A helical surface that mixes aromatic and aliphatic side chains with acids and amides poses a double problem: a binder must cover the oily groups without stranding the polar ones. The target here, an RNA polymerase sigma-70 factor from Marinilabiliales (possibly a single domain of it), presented such a surface to a 68-residue minibinder. All structures and binding effects below were computed, not measured.

Target: MVEFSDRDIVKGLKKGDMSSFQQLFDTKYSLFYAFIKGMIKNAWLAEDITQNIFMKVWIHREKLNPNKSLHNYLYVLAKNEVRDHFKLKSNLNHQEIEDDDKSFVEDFEGSIDAEVMTKQVAAIVLQMPEQRQRIYLMSREEMMSNNEIAEELNLSVRTIERHIFLALQDIRKSLPAFYLFLFAIFNS

Starting binder: MKLSFEERLIISAKKRLLKQYEEYKKKGKAKIDIDEFEERLEKFDNAKSVPEVVEIYSEILEKIENGN

Modelled complex:
Amino acid sequence: MVEFSDRDIVKGLKKGDMSSFQQLFDTKYSLFYAFIKGMIKNAWLAEDITQNIFMKVWIHREKLNPNKSLHNYLYVLAKNEVRDHFKLKSNLNHQEIEDDDKSFVEDFEGSIDAEVMTKQVAAIVLQMPEQRQRIYLMSREEMMSNNEIAEELNLSVRTIERHIFLALQDIRKSLPAFYLFLFAIFNS
Amino acid sequence: MKLSFEERLIISAKKRLLKQYEEYKKKGKAKIDIDEFEERLEKFDNAKSVPEVVEIYSEILEKIENGN
């Protein structure tokens, strides 16, 4: 099986390659639809907003940077579209909201969403059995490979993989749905 | 009556193009007239995949904004 990187997808998009757009859609649409649906309760509106995001990716494809996070780019587009939706509703009701208020949304890494997700994941990790917690932190915070962790702890690589699997399962069971989608998008 | 995903995408694309066309025409910036715009929308009748819909959308949008 051949896997395509986000970098390869972006390179193909910049060349106007329709197969790259199909691959972008096949790999990213459902995840970002679920993310947007978590912010907007109306399924038809969430679908319309999600579709618009992917149309914008195509329209602006020449400006994409293959060396930057595609998921972050899509995240920023999604947040901007949702904010614009709520701004329109606010304008229909009352109009005192915008003075230098901007349509600017920081990327995910610097966002309040990332801060809240990190805190919620940290709280879940603190509740794990001590060894599972330790192995998870070595993998995700210290950026150690499974082999490196196995050597450090004098355990088999298979044992390390098992603990990481169980840690991810704990996080997936306990993380609220909105932040679970963000975790899936940015932590795989 | 259930529409396929591609059919819903076409409906959304046409709706967005109409909104853009009306805005450009109102500002005197539309580079194609209504007859050409409606004729180009018929290209969606033969679109069978997501990439085809998006390419047609992009082409029509460019004609509205830049002409030719």
């Amino acid at each position: 099986m051949v896997e395509f990187s986000d970098r390869d997808i972006v390179k193909g998009l910049k060349k106007g390659d329709m197969s790259s757009f199909q691959q972008l859609f096949d790999t990213k649409y459902s995840l970002f639809y679920a993310f947007i649906k978590g912010m907007i309760k109306n399924a038809w509106l969430a679908e319309d907003i999600t579709q618009n995001i992917f149309m914008k990716v195509w329209i602006h494809r020449e400006k994409l940077n293959p060396n930057k996070s595609l998921h972050n780019y899509l995240y920023v587009l999604a947040k901007n579209e949702v904010r614009d939706h709520f701004k329109l509703k606010s304008n229909l009701n009352h109009q005192e909201i915008e003075d230098d208020d901007k349509s600017f949304v920081e990327d995910f890494e610097g966002s309040i969403d990332a801060e809240v997700m990190t805190k919620q994941v940290a709280a879940i990790v603190l509740q794990m059995p001590e060894q599972r917690q330790r192995i998870y932190l070595m993998s995700r915070e210290e950026m150690m490979s499974n082999n490196e962790i196995a050597e450090e702890l004098n355990l088999s690589v298979r044992t390390i993989e098992r603990h990481i699997f169980l840690a991810l399962q704990d996080i997936r069971k306990s993380l609220p749905a909105f932040y679970l989608f963000l975790f899936a998008i940015f932590n795989s | 009556m259930k529409l396929s995903f591609e059919e819903r995408l076409i409906i959304s694309a046409k709706k967005r193009l109409l909104k853009q066309y009306e805005e450009y025409k109102k500002k005197g910036k539309a580079k194609i007239d209504i007859d050409e715009f409606e004729e180009r929308l018929e290209k969606f009748d033969n679109a069978k995949s997501v990439p085809e819909v998006v390419e047609i959308y992009s082409e029509i949008l460019e004609k509205i904004e830049n002409g030719n």

Each round mutated the running best, which was replaced only when predicted binding improved.

## Round 1: L9→Y

L9 lay in the binder's first helix, with no assignable contacts because the starting design could not be docked reliably. Put simply, L9→Y was predicted to make the binder stick far more tightly, and it was kept. Y9 packed against target F25, Q51 and M55 and hydrogen-bonded to the Q51 backbone. A ring tipped with a hydroxyl probably suited this partly oily, partly polar spot.

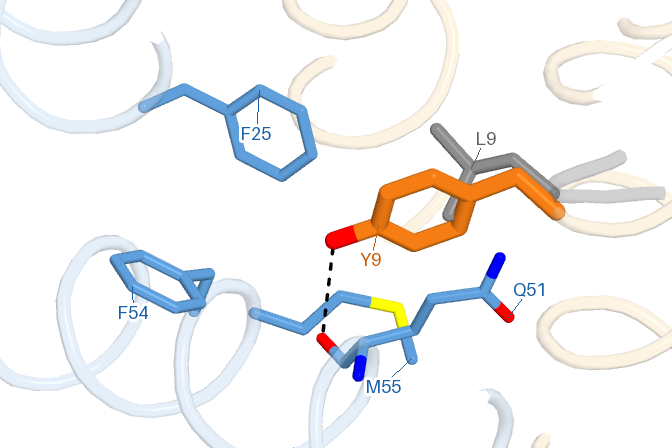
L9→Y beside target F25, Q51, F54 and M55, with the old side chain gray, the new one orange and target residues blue. Each close-up shows one of several predicted models, with close polar atoms joined by dashes; a bond that most other predictions lack is treated as absent in the text.

## Round 2: L61→M

Binder L61, in the third helix, rested on target I59. After L61→M, predicted affinity was lower. Methionine only grazed I59, suggesting that a flexible, unbranched chain fitted there less snugly.

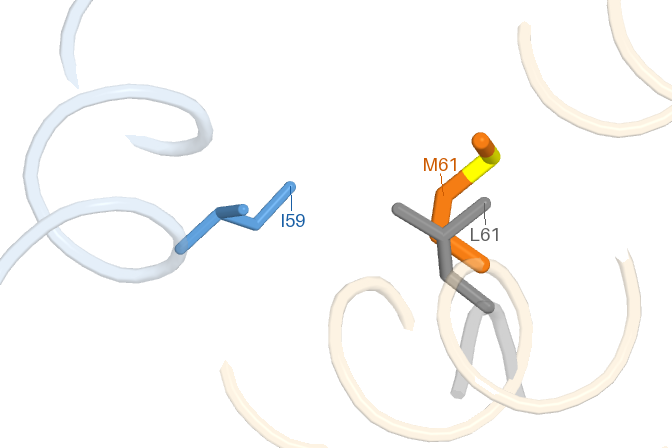
L61→M near target I59.

## Round 3: M1→F

M1, at the binder's N-terminus, had no lasting target contact. M1→F left predicted binding about the same and was not retained. Phenylalanine found no steady partner either, which likely explained the indifference.

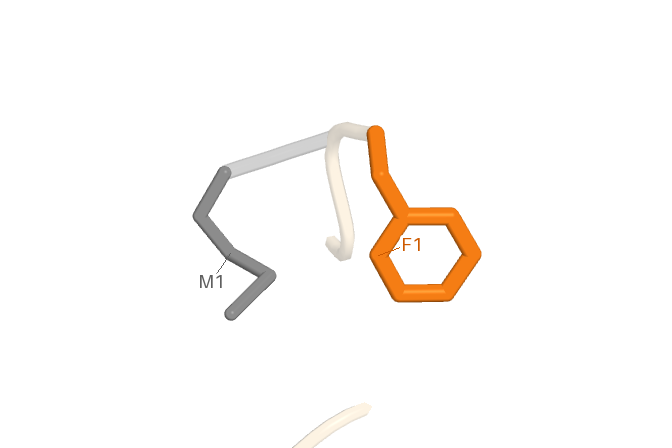
M1→F, with the old binder superimposed on the new pose and no target residue close enough to draw.

## Round 4: S12→N, E55→Q

Binder S12, in the first helix, hydrogen-bonded to target D48, while E55, in the third, lay against target M18. Predicted binding with S12→N and E55→Q improved, and both were carried forward. N12 packed on D48 and hydrogen-bonded to target Q51, and Q55 stayed on M18, although binder R16 lost a hydrogen bond to the D48 backbone. Either the new amide pairing or the removal of charge beside M18 could have helped.

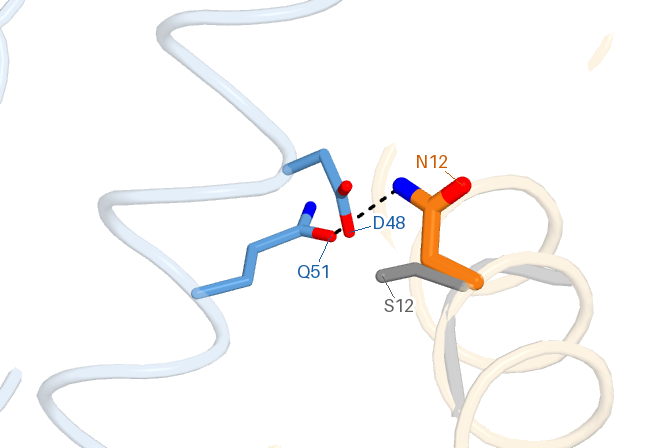
S12→N beside target D48 and Q51.

## Round 5: Y9→F, P51→D, Y57→T

Binder Y9 held target F25, Q51 and M55. In the third helix, P51 touched target M18, F21 and Q22, and Y57 covered M55 and I59. The triple mutant fell far short of the running best in predicted binding and had no reliable pose. Losing the Y9 hydroxyl, placing an acid on an oily patch and removing the Y57 ring were all possible causes.

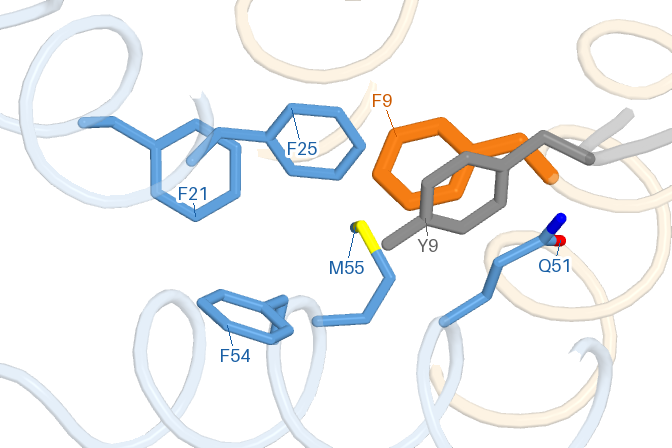
Y9→F among target F21, F25, Q51, F54 and M55.

## Round 6: Y9→E, N12→Q, K27→A

Binder Y9 and N12 both hydrogen-bonded to target Q51, whereas K27 had no steady contact. The modelled interface after these mutations was much less stable, with no dependable pose. Glutamate beside target F25 and M55 was a plausible liability, but its effect was not isolated.

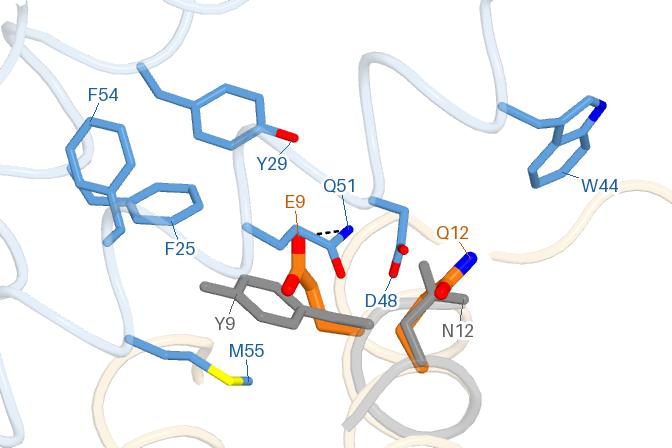
Y9→E and N12→Q near target F25, D48, Q51 and M55.

## Round 7: P51→A, Y57→R, S58→D

Binder P51 and Y57 covered hydrophobic patches around target F21 and I59, and S58 brushed target W58, I59 and R61. Together, the mutations were predicted to make the binder stick far less tightly. No convincing pose emerged, perhaps because a smaller side chain and two new charges matched this largely nonpolar surface poorly.

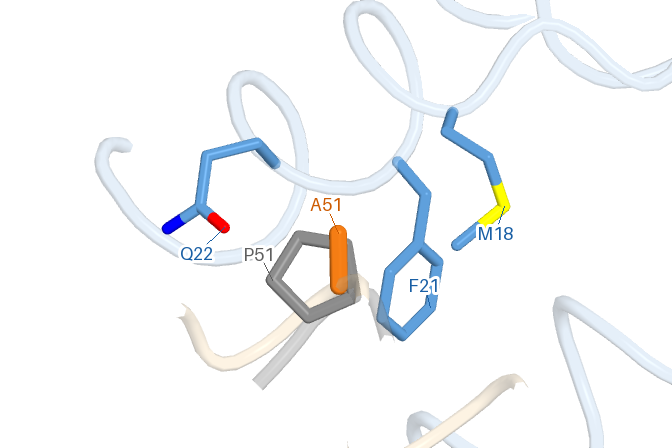
P51→A beside target M18, F21 and Q22.

## Round 8: Y9→I, P51→S, V54→I

Binder V54 sat against target F21, M55 and W58, with Y9 and P51 on their neighbouring patches. After the three mutations, predicted affinity was much lower. I54 kept the valine's partners, and S51 hydrogen-bonded to target M18 and Q22 but left F21. I9 retained only target Q51, and binder F5 lost target E47. The new hydrogen bonds apparently could not repay the lost hydrophobic packing.

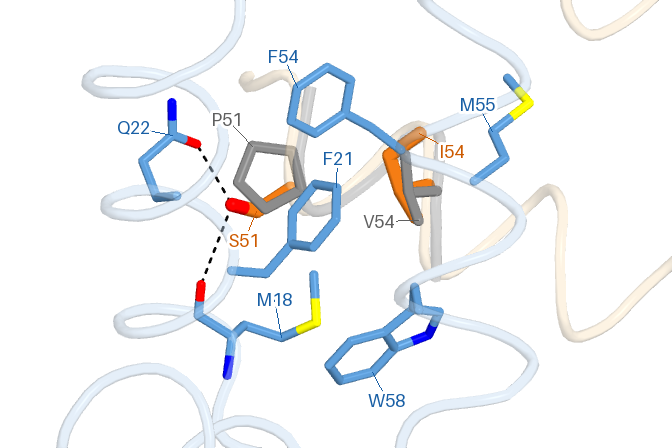
V54→I and P51→S near target M18, F21, Q22, M55 and W58.

## Round 9: F5→G, K27→H, Q55→S

Binder F5, in the first helix, packed against target F25, Y29, E47 and Q51. Q55 touched target M18, and K27 had no regular partner. This combination severely impaired predicted binding and left the pose unresolved. Glycine, which removes the ring and tends to loosen helices, was the likeliest cause, though not tested alone.

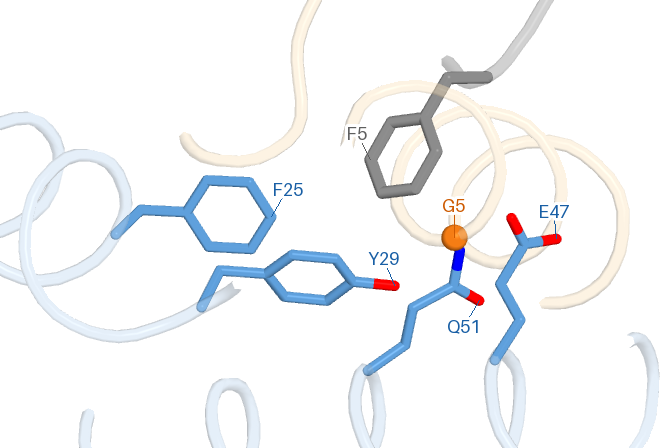
F5→G near target F25, Y29, E47 and Q51, with the variant superimposed on the earlier design's pose.

## Round 10: V53→I, E59→D, L61→V

In the binder's third helix, V53 and E59 made no steady target contact, and L61 now only skimmed target I59. Predicted binding with these mutations improved, and all three entered the running best. V61 packed on I59 and binder Q55 gained target W58, while I53 and D59 stayed out of contact. The helix may have seated more closely, but no single mutation could be credited.

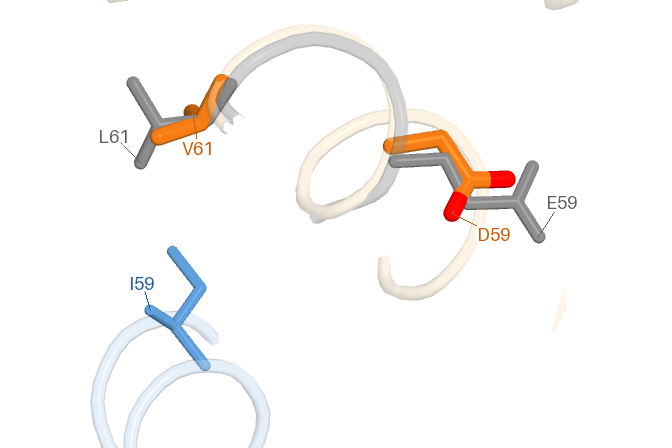
L61→V and E59→D, with target I59.

## Round 11: R8→M, E52→P, Q55→L

Binder R8, in the first helix, formed a salt bridge with target E47. E52 grazed target M18, and Q55 packed on M18 and W58, hydrogen-bonding to the latter. The variant greatly underperformed the running best in predicted binding. M8 merely brushed target Q51, P52 had no stable contact, and L55 kept the packing without the hydrogen bond. Both lost polar interactions, and possibly helix strain from proline, could have contributed.

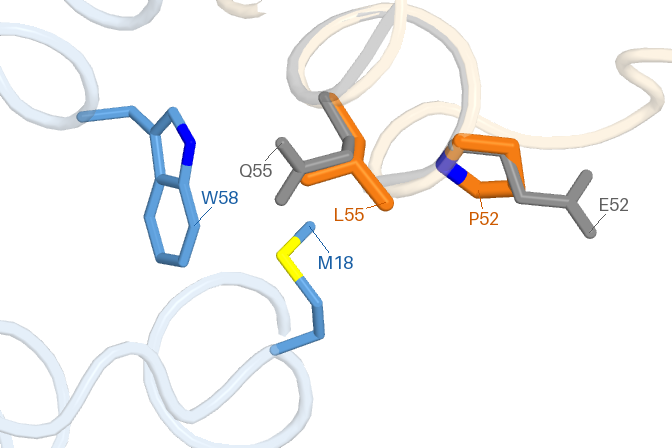
Q55→L and E52→P near target M18 and W58.

## Round 12: Y57→R

Binder Y57 lay across target M55 and I59. The modelled interface after Y57→R was far less stable. Arginine kept M55 and hydrogen-bonded to target N52 but abandoned I59. Binder I11 and N12 picked up target W44, while Y9 lost M55 and its Q51 backbone bond, and F5 lost E47. The ring thus seemed to hold the whole binder in register, and its loss might have sufficed to explain round 7.

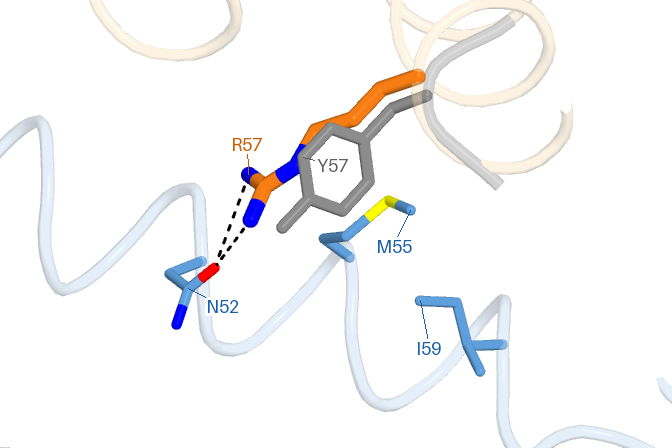
Y57→R beside target N52, M55 and I59.

## Round 13: R16→N

Binder R16, in the first helix, formed a salt bridge with target D48 and packed on N52. R16→N was predicted to loosen the binder's hold. Asparagine managed only a hydrogen bond to D48, and binder Q55 lost its packing on target W58. Arginine's charge and reach probably both mattered.

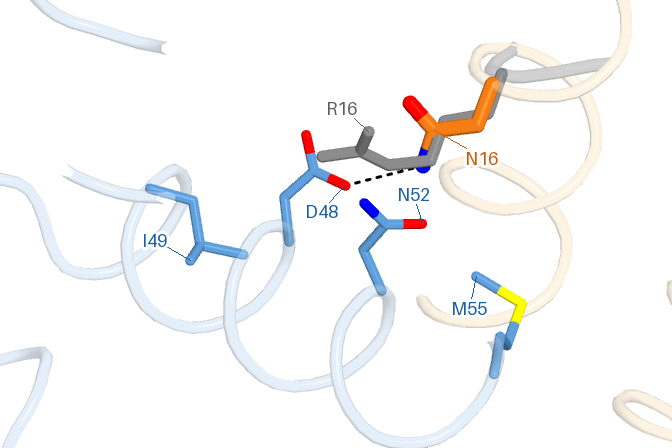
R16→N near target D48, I49, N52 and M55.

## Round 14: R8→M

Binder R8 was paired with target E47. After R8→M alone, predicted affinity was lower. Methionine packed on target W44, evidently a poor exchange for the salt bridge. The decline was smaller than in round 11, implying that E52→P, Q55→L or both had added to that loss.

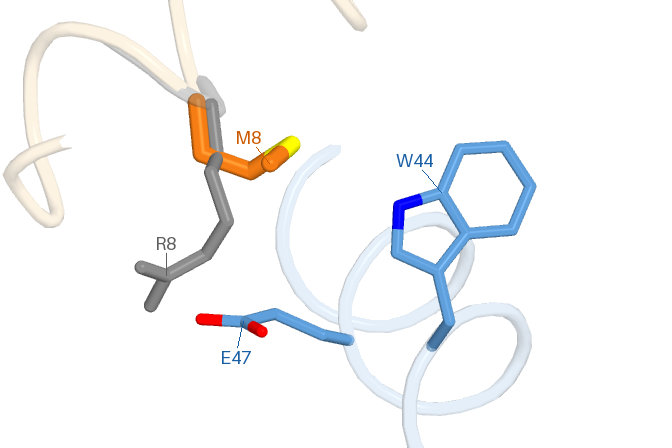
R8→M beside target W44 and E47.

## Round 15: R8→V, N12→Q, R16→Q

Binder R8, N12 and R16 lined one helical face, engaging target E47, D48, Q51 and N52. Replacing all three sharply impaired predicted binding, and no trustworthy pose remained. Neither target acid kept its arginine partner, so the two individual penalties may have compounded.

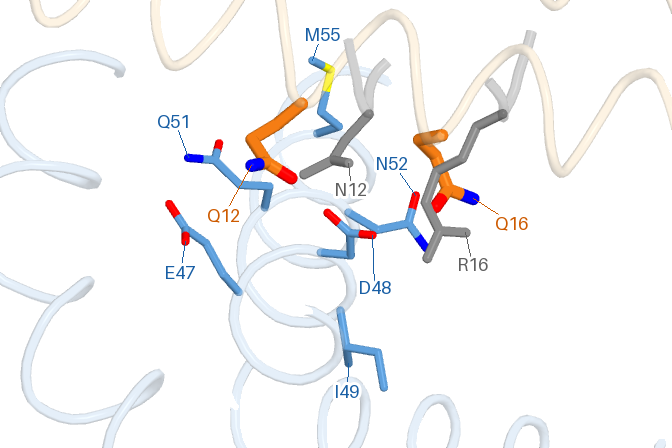
N12→Q and R16→Q near target E47, D48, Q51 and N52.

## Round 16: R8→E, E52→K, Y57→L

Binder R8 bridged to target E47, E52 lightly touched M18, and Y57 covered M55 and I59. Predicted binding with these mutations worsened greatly, and the binder could not be placed with confidence. E8 would be expected to repel E47, so the result did not reveal whether leucine alone could replace Y57.

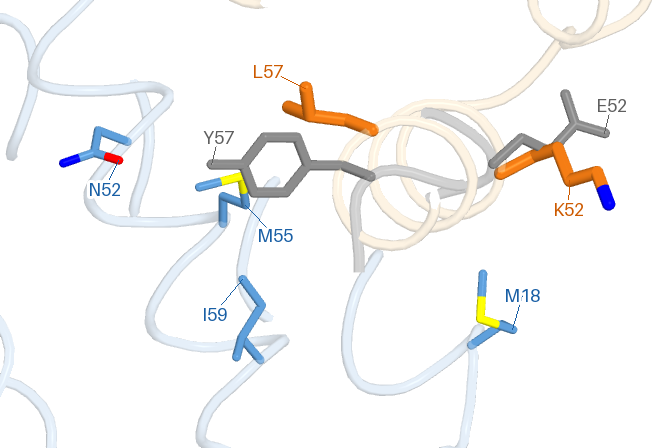
Y57→L and E52→K near target M18, N52, M55 and I59.

## Round 17: N12→L

Binder N12 packed on target D48 and hydrogen-bonded to Q51. The N12→L variant underperformed the running best in predicted binding. Leucine touched target W44, E47 and D48 but could not keep the hydrogen bond, and binder F5 lost E47. A nonpolar group seemed ill suited to these acidic neighbours.

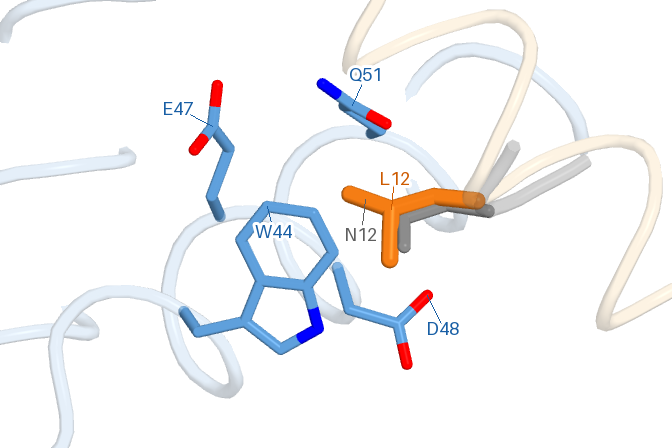
N12→L among target W44, E47, D48 and Q51.

## What the predictions favored

The best design overall came from round 10 and carried L9→Y, S12→N, V53→I, E55→Q, E59→D and L61→V. It had a confidently modelled interface and far better predicted binding than the start.

Final binder: MKLSFEERYIINAKKRLLKQYEEYKKKGKAKIDIDEFEERLEKFDNAKSVPEIVQIYSDIVEKIENGN

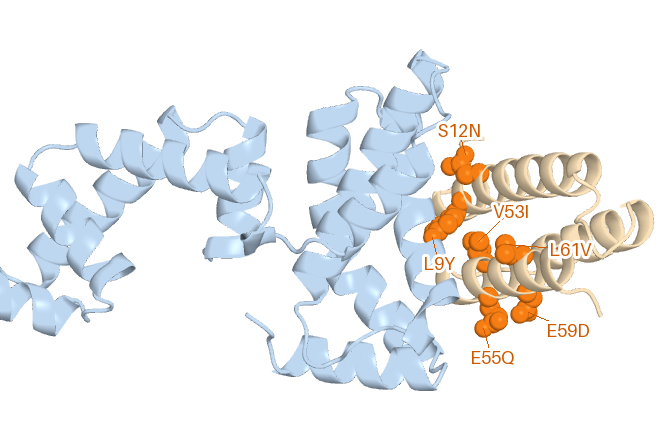
The final complex, with the target pale blue, the binder pale orange and side chains that differ from the start as orange spheres.

On the binder's first helix, the predictions favored tyrosine at 9, covering target F25 and M55 while bonding to the Q51 backbone. They also favored arginines at 8 and 16 for target E47 and D48, with asparagine at 12 for Q51. Binder F5 added an aromatic contact with target F25 and Y29, although its contribution was never isolated.

On the third helix, the clearest preference was for tyrosine at 57, over target M55 and I59. Less direct evidence supported compact nonpolar residues (binder V50, P51, V54 and V61) against target F25, F21, W58 and I59, and glutamine at 55 for M18 and W58. The models disfavored removing either tyrosine ring, neutralizing either arginine, and placing leucine at 12 or methionine at 61. Variants that put charges on the hydrophobic patches also fared poorly.